Biochemist: The target is Phage Tail Protein X from Bacillota: MKKYTTVQGDMWDSIAYAQLGNADYADKLMNANLQYREYYIFPAGIVLNLPEITGRVSDGMPPWKQVGG

The starting nanobody, numbered sequentially along its chain, is: QVQLVESGGGLVQAGGTLKLSCAASGSVSGIVRMAWYRQAPGKQRELVASIYSNGSILYADSVKGRFTISKDNAENTLYLRMNSLKPEDTAVYYCKALQQIDDYIKSYWGQGTQVTVSS

This is the structural model for those sequences.
Amino acid sequence: MKKYTTVQGDMWDSIAYAQLGNADYADKLMNANLQYREYYIFPAGIVLNLPEITGRVSDGMPPWKQVGG
Amino acid sequence: QVQLVESGGGLVQAGGTLKLSCAASGSVSGIVRMAWYRQAPGKQRELVASIYSNGSILYADSVKGRFTISKDNAENTLYLRMNSLKPEDTAVYYCKALQQIDDYIKSYWGQGTQVTVSS
């Protein structure tokens, strides 16, 4: 059960980069925390769920390029 | 159903300037973030810049101060103005959009535009 508490000035992309390893995971982070989708610059103290990222081999590649190698 | 079409790539000498465009079409309501990514041959894709619907912007450290992201909401077009280009900026540049649909965020990619910076 992984949580992250925001600090003032956090953004979805910066949290995804720092906590999930790649800013490209911002959509996965947002999907795990849709109740907060109206935040773009976070205040301190918002508790976010950190989704599980299995197979962290495909950062930066378009999804259609990841299928079948 | 969002289609993204990039344009504006090409060959430019080091130190030069290019302006990329990404036109979004289709069902474009609910787009909450657009971004530019790039991928050089043999390398992993990396974030270049992103812009949220409220105007919040994030740049990769490697382009900060040289590139400017912007969006024309009336035309649903994302831009990337690239100044002081270096050979290391050579890559295919991709446009990405995130759209809020009911209870989820859906992502869309363009097909990319080639930028080549000669020394």

Structural biologist: The structures here are computed, so every effect on binding is a prediction rather than a measurement.

Biochemist: What happens with R to N at position 33 and Y to F at position 52 of the binder?

Structural biologist: Predicted affinity decreases. Binder R33 forms a salt bridge with target D13, while Y52 hydrogen-bonds to D13 and lies against target W12 and Y40. The mutant has no reliable placement, perhaps because it removes both a charge and a hydroxyl that suit that aspartate.

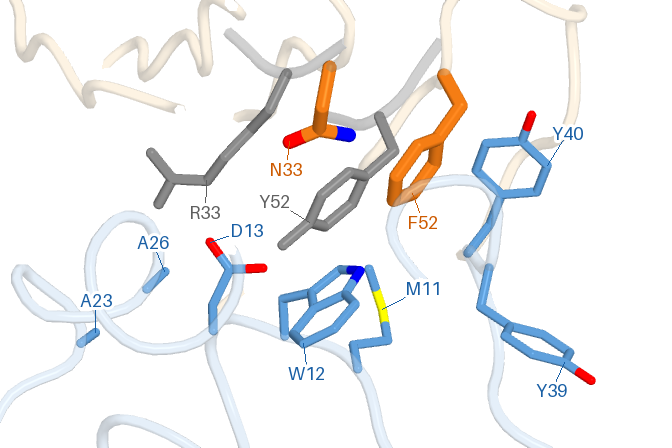
R to N at position 33 and Y to F at position 52 near target W12, D13 and Y40, with old side chains gray, new ones orange and target residues blue. The close-ups each come from a single predicted structure, whose polar contacts are dashed; the text goes by what most predictions agree on, which may be fewer bonds.

Biochemist: And Y to R at position 52 with Y to H at position 104?

Structural biologist: This is a poorer predicted binder, with no convincing docked arrangement. Arginine could complement target D13, but it may not replace the ring's packing. Binder Y104 also rests on target N31, so either swap could be responsible.

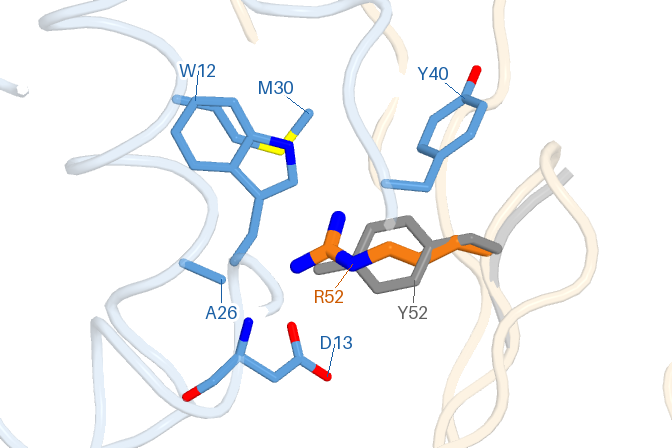
Y to R at position 52, overlaid on the earlier design's pose, near target W12, D13 and Y40.

Biochemist: What about R to Y at position 33 alone?

Structural biologist: The modelled interface improves, and this mutant becomes the incumbent, the design that later swaps build on. The salt bridge to target D13 gives way to a hydrogen bond plus packing. Apparently a ring carrying a hydroxyl suits this spot better than a flexible positive side chain.

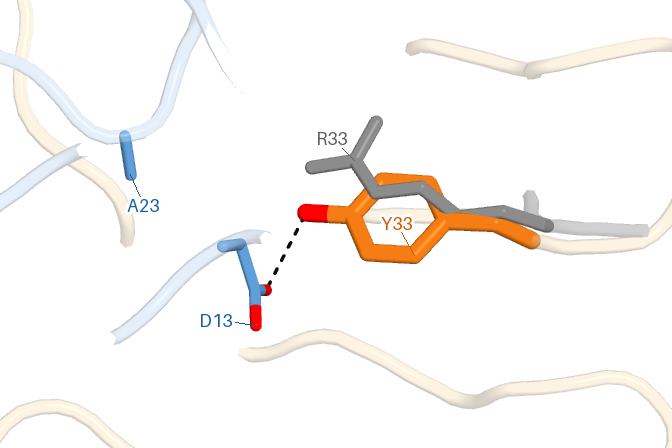
R to Y at position 33 beside target D13 and A23.

Biochemist: How does K to H at position 106 fare?

Structural biologist: Predicted affinity is essentially unchanged, so the lysine stays. Neither side chain keeps a lasting contact with the target, which probably explains the indifference.

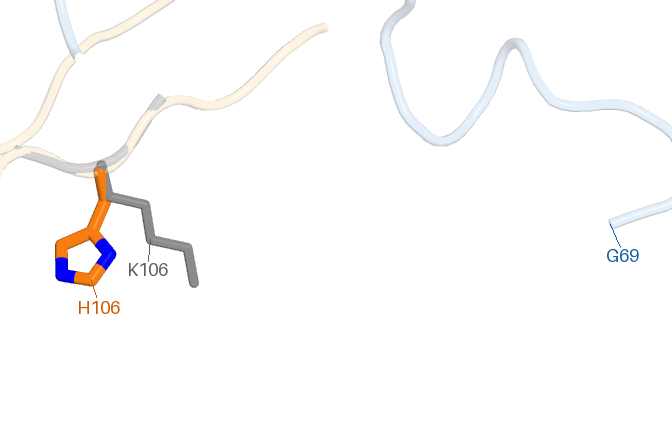
K to H at position 106, shown with target G69.

Biochemist: And S to G at position 50 with L to V at position 98?

Structural biologist: The pair is computed to be strongly unfavorable. Binder S50 hydrogen-bonds to target D13, and binder L98 leans on target D27. Glycine has no hydroxyl and valine has less reach, either of which might explain why the mutant cannot be placed confidently.

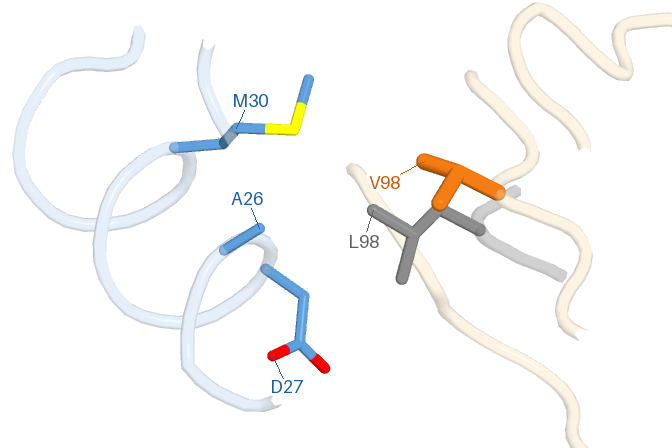
L to V at position 98 near target A26, D27 and M30.

Biochemist: What about K to N at position 96 with L to M at position 98?

Structural biologist: Predicted affinity increases, and both swaps are kept. Position 96 loses its hydrogen bond to the backbone of target D24 and gains no stable replacement. Methionine, however, spreads over the target's helical A26, D27 and M30, where leucine meets only D27. Broader packing may help, as may removing a lysine that is costly to bury.

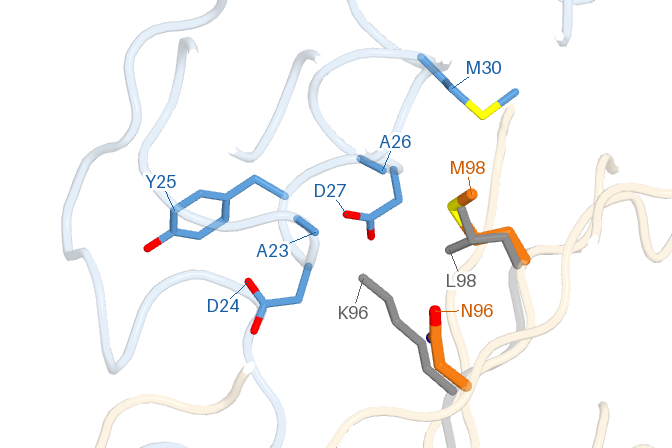
K to N at position 96 and L to M at position 98 near target D24, A26, D27 and M30.

Biochemist: How about Y to L at position 104 with I to T at position 105?

Structural biologist: The modelled interface deteriorates sharply, leaving no dependable pose. Binder I105 sits against target D27, M30 and N31, and its backbone hydrogen-bonds to N31. Smaller, polar threonine probably fits that helical surface poorly, though losing the neighbouring ring's contact with N31 could contribute.

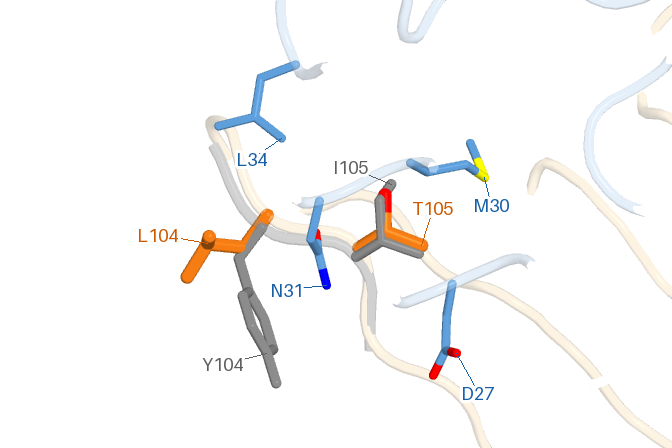
Y to L at position 104 and I to T at position 105 near target D27, M30, N31 and L34.

Biochemist: And S to V at position 53 with I to T at position 57?

Structural biologist: This mutant comes out ahead in the prediction and becomes the incumbent. Valine trades serine's hydrogen bond with target Y40 for nonpolar contact, a plausible match for an aromatic ring. Position 57 only grazes target M11 either way, and binder W109 loses contact with target P62. The contacts hint at valine, but its effect is not isolated.

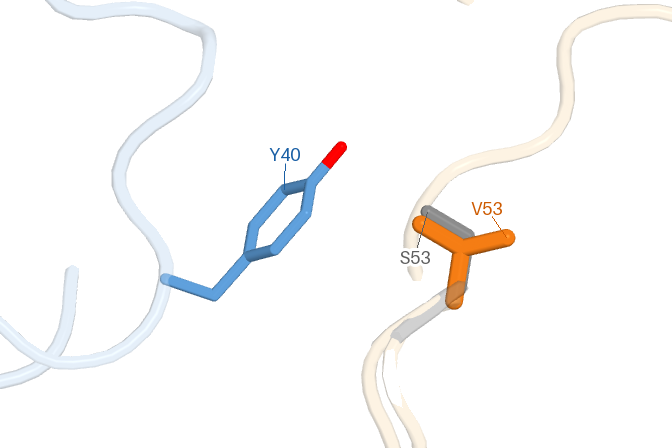
S to V at position 53 beside target Y40.

Biochemist: What follows from M to Q at position 98 with D to N at position 103?

Structural biologist: Predicted affinity decreases steeply, and the binder's placement becomes uncertain. Glutamine would put a polar amide where methionine covers target A26, D27 and M30. That seems the likelier cause, since binder D103 only brushes target L34.

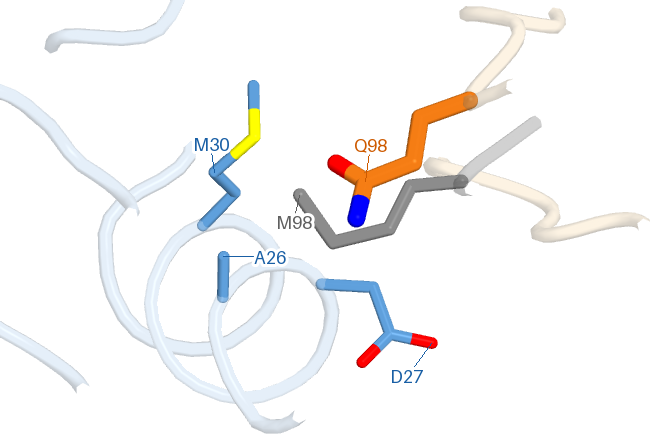
M to Q at position 98 near target A26, D27 and M30.

Biochemist: And V to Y at position 32, L to F at position 58 and D to G at position 103?

Structural biologist: That is a much poorer predicted binder, without a trustworthy pose. Binder V32 touches target Y40, and binder L58 touches target S14. Larger rings might crowd those sites, while glycine might loosen the CDR3 loop, but the effects cannot be separated.

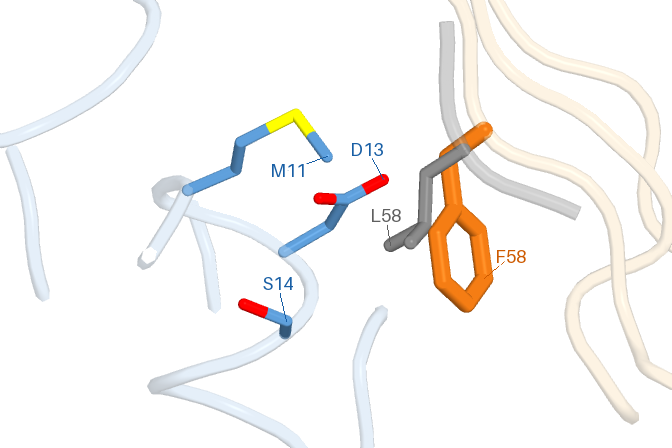
L to F at position 58 near target M11, D13 and S14.

Biochemist: What about L to N at position 58 with D to G at position 102?

Structural biologist: It comes out behind in the prediction. Position 58 leaves target S14, meets M11 and gains a hydrogen bond to D13, while position 102 has no steady partner before or after. The contacts don't explain the decline, but an added hydrogen bond evidently guarantees nothing.

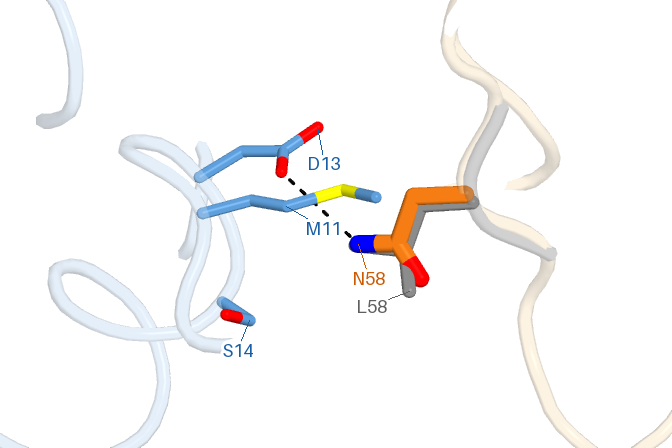
L to N at position 58 near target M11, D13 and S14.

Biochemist: How do N to Y at position 54 and S to G at position 56 fare?

Structural biologist: Together they are computed to be highly unfavorable. Position 54 still lies against target Y40, but glycine loses serine's contact with target I41. That loss, a more flexible CDR2 loop or tyrosine's bulk could be responsible.

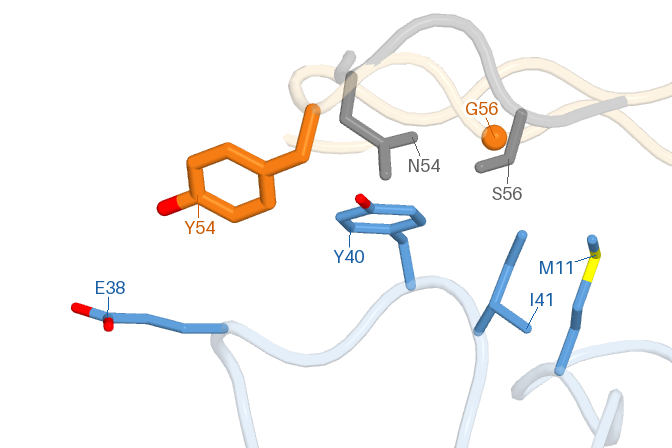
N to Y at position 54 and S to G at position 56 near target Y40 and I41.

Biochemist: And N to G at position 54 with Y to L at position 104?

Structural biologist: The modelled interface deteriorates greatly. Glycine gives up most of asparagine's contact with target Y40, whereas position 104 only skims target N31 and L34 with either side chain. I suspect the loss at Y40, although both mutants with leucine at 104 fare badly.

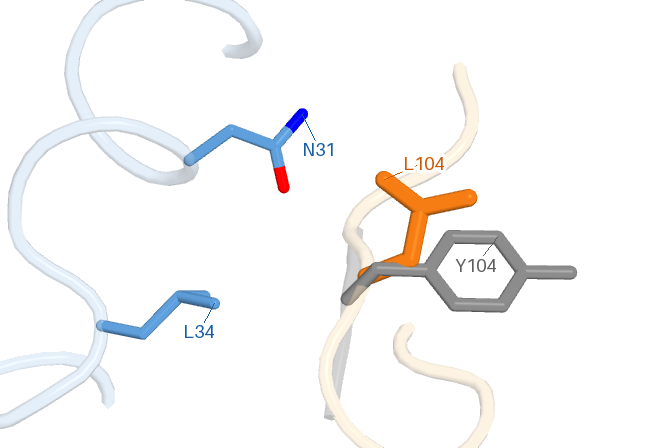
Y to L at position 104 beside target N31 and L34.

Biochemist: What about Y to A at position 52 with D to S at position 103?

Structural biologist: Predicted affinity decreases markedly, and no clear pose emerges. Binder Y52 nestles among target M11, W12, D13 and Y40, hydrogen-bonding to the D13 side chain and the backbone of W12 and D13. Alanine's methyl cannot reproduce that network, which probably matters more than position 103's faint contact with target L34.

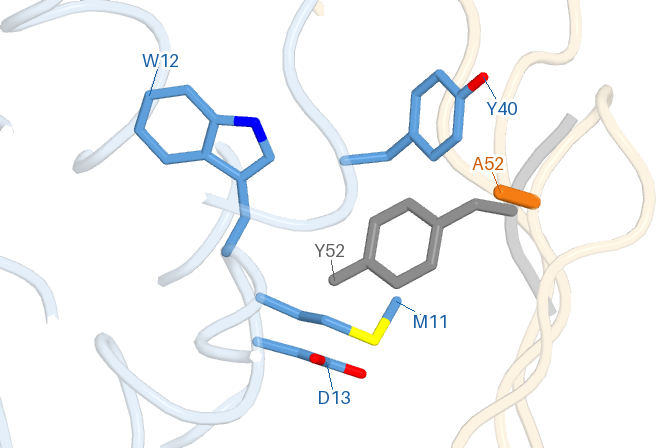
Y to A at position 52 among target M11, W12, D13 and Y40.

Biochemist: And S to A at position 56?

Structural biologist: It comes out about level in the prediction, so the incumbent stands. Alanine keeps the contact with target I41 that glycine loses, suggesting that a small side chain suffices and the hydroxyl is dispensable.

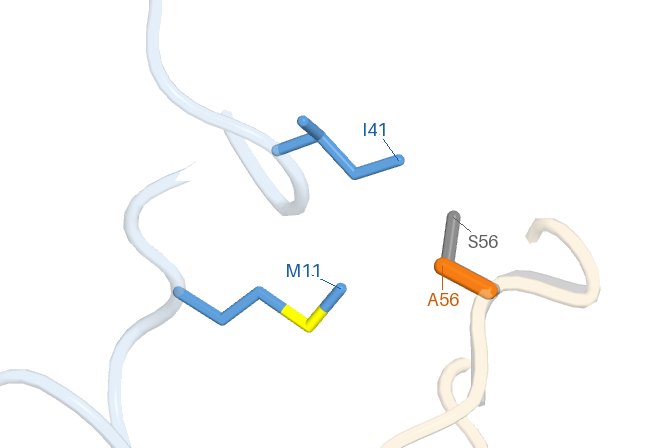
S to A at position 56 near target M11 and I41.

Biochemist: How about Y to N at position 33 with S to N at position 50?

Structural biologist: This mutant falls far behind in the prediction and lacks a credible pose. Both replaced residues hydrogen-bond to target D13, and the tyrosine also presses against it. Asparagine can donate hydrogen bonds too, so reach and geometry probably matter as much as polarity.

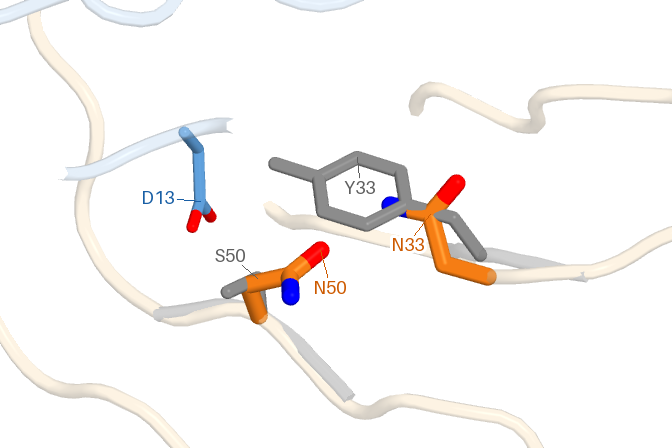
Y to N at position 33 and S to N at position 50, overlaid on the earlier design's pose, beside target D13.

Biochemist: And Q to D at position 100 with D to Y at position 103?

Structural biologist: The pair is computed to be favorable and joins the incumbent. At position 100, simple contact with target R37 becomes a salt bridge. Position 103, previously just brushing target L34, now rests against R37 too. Both a negative charge and an aromatic ring suit arginine, so either may help.

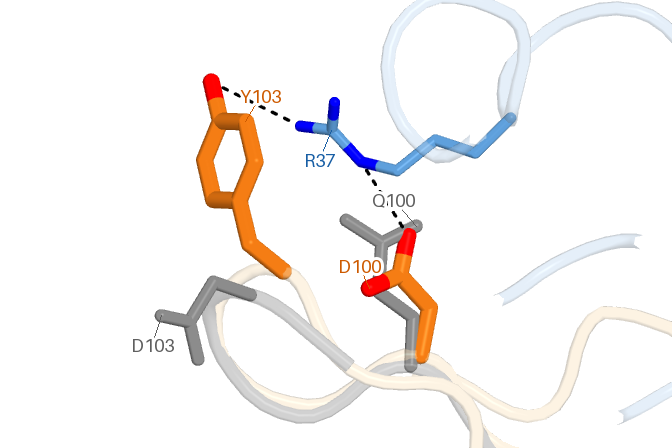
Q to D at position 100 and D to Y at position 103 beside target R37.

Biochemist: What about T to M at position 57, M to L at position 98 and Y to N at position 103?

Structural biologist: This is a better predicted binder, and all three swaps stay. Binder N103 hydrogen-bonds to target R37 in place of the ring's packing, and binder I105 gains contact with target L34. Those gains may offset position 98 retreating to target D27 alone, while position 57 still hardly reaches target M11. Methionine at 98 is evidently not essential.

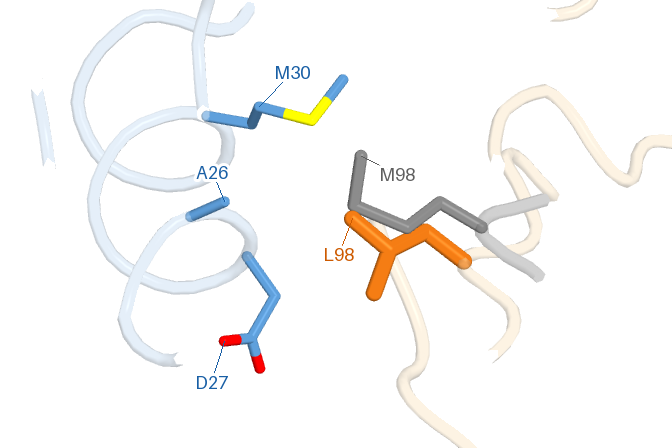
M to L at position 98 near target A26, D27 and M30.

Biochemist: Which design is best overall?

Structural biologist: That mutant, a far better predicted binder than the start, with a confidently modelled interface. It carries Y33, V53, M57, N96, D100 and N103 as its changes: QVQLVESGGGLVQAGGTLKLSCAASGSVSGIVYMAWYRQAPGKQRELVASIYVNGSMLYADSVKGRFTISKDNAENTLYLRMNSLKPEDTAVYYCNALQDIDNYIKSYWGQGTQVTVSS

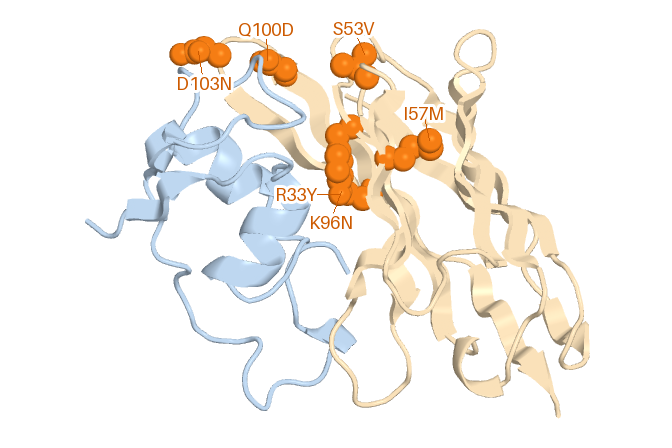
The final complex, with the target pale blue, the binder pale orange and side chains that differ from the start as orange spheres.

Biochemist: So what does this target want from a binder?

Structural biologist: The predictions favor hydroxyls around target D13, supplied by binder Y33, S50 and Y52. Tyrosine at 33 is the only gain isolated by a single swap. Nearby, they favor modest side chains: binder V32, V53 and N54 against target Y40, serine or alanine at 56 against target I41, and leucine at 58 against target S14.

Along the target surface from D27 to L34, the preference is for nonpolar packing from leucine or methionine at binder position 98 and isoleucine at 105. Target R37 is well served by an acid at 100 and a hydrogen-bonding partner at 103. The binder's framework residues Y37, R45, L47 and W109 cover target N22 to D24, though no swap tests them.

The predictions argue against stripping the hydroxyls around target D13, and against glycine at the binder's CDR2 contacts, bulky rings at 32, 54 or 58, leucine at 104, and shorter or polar side chains at 98 and 105. Those cautions come from combined swaps, so each remains an inference.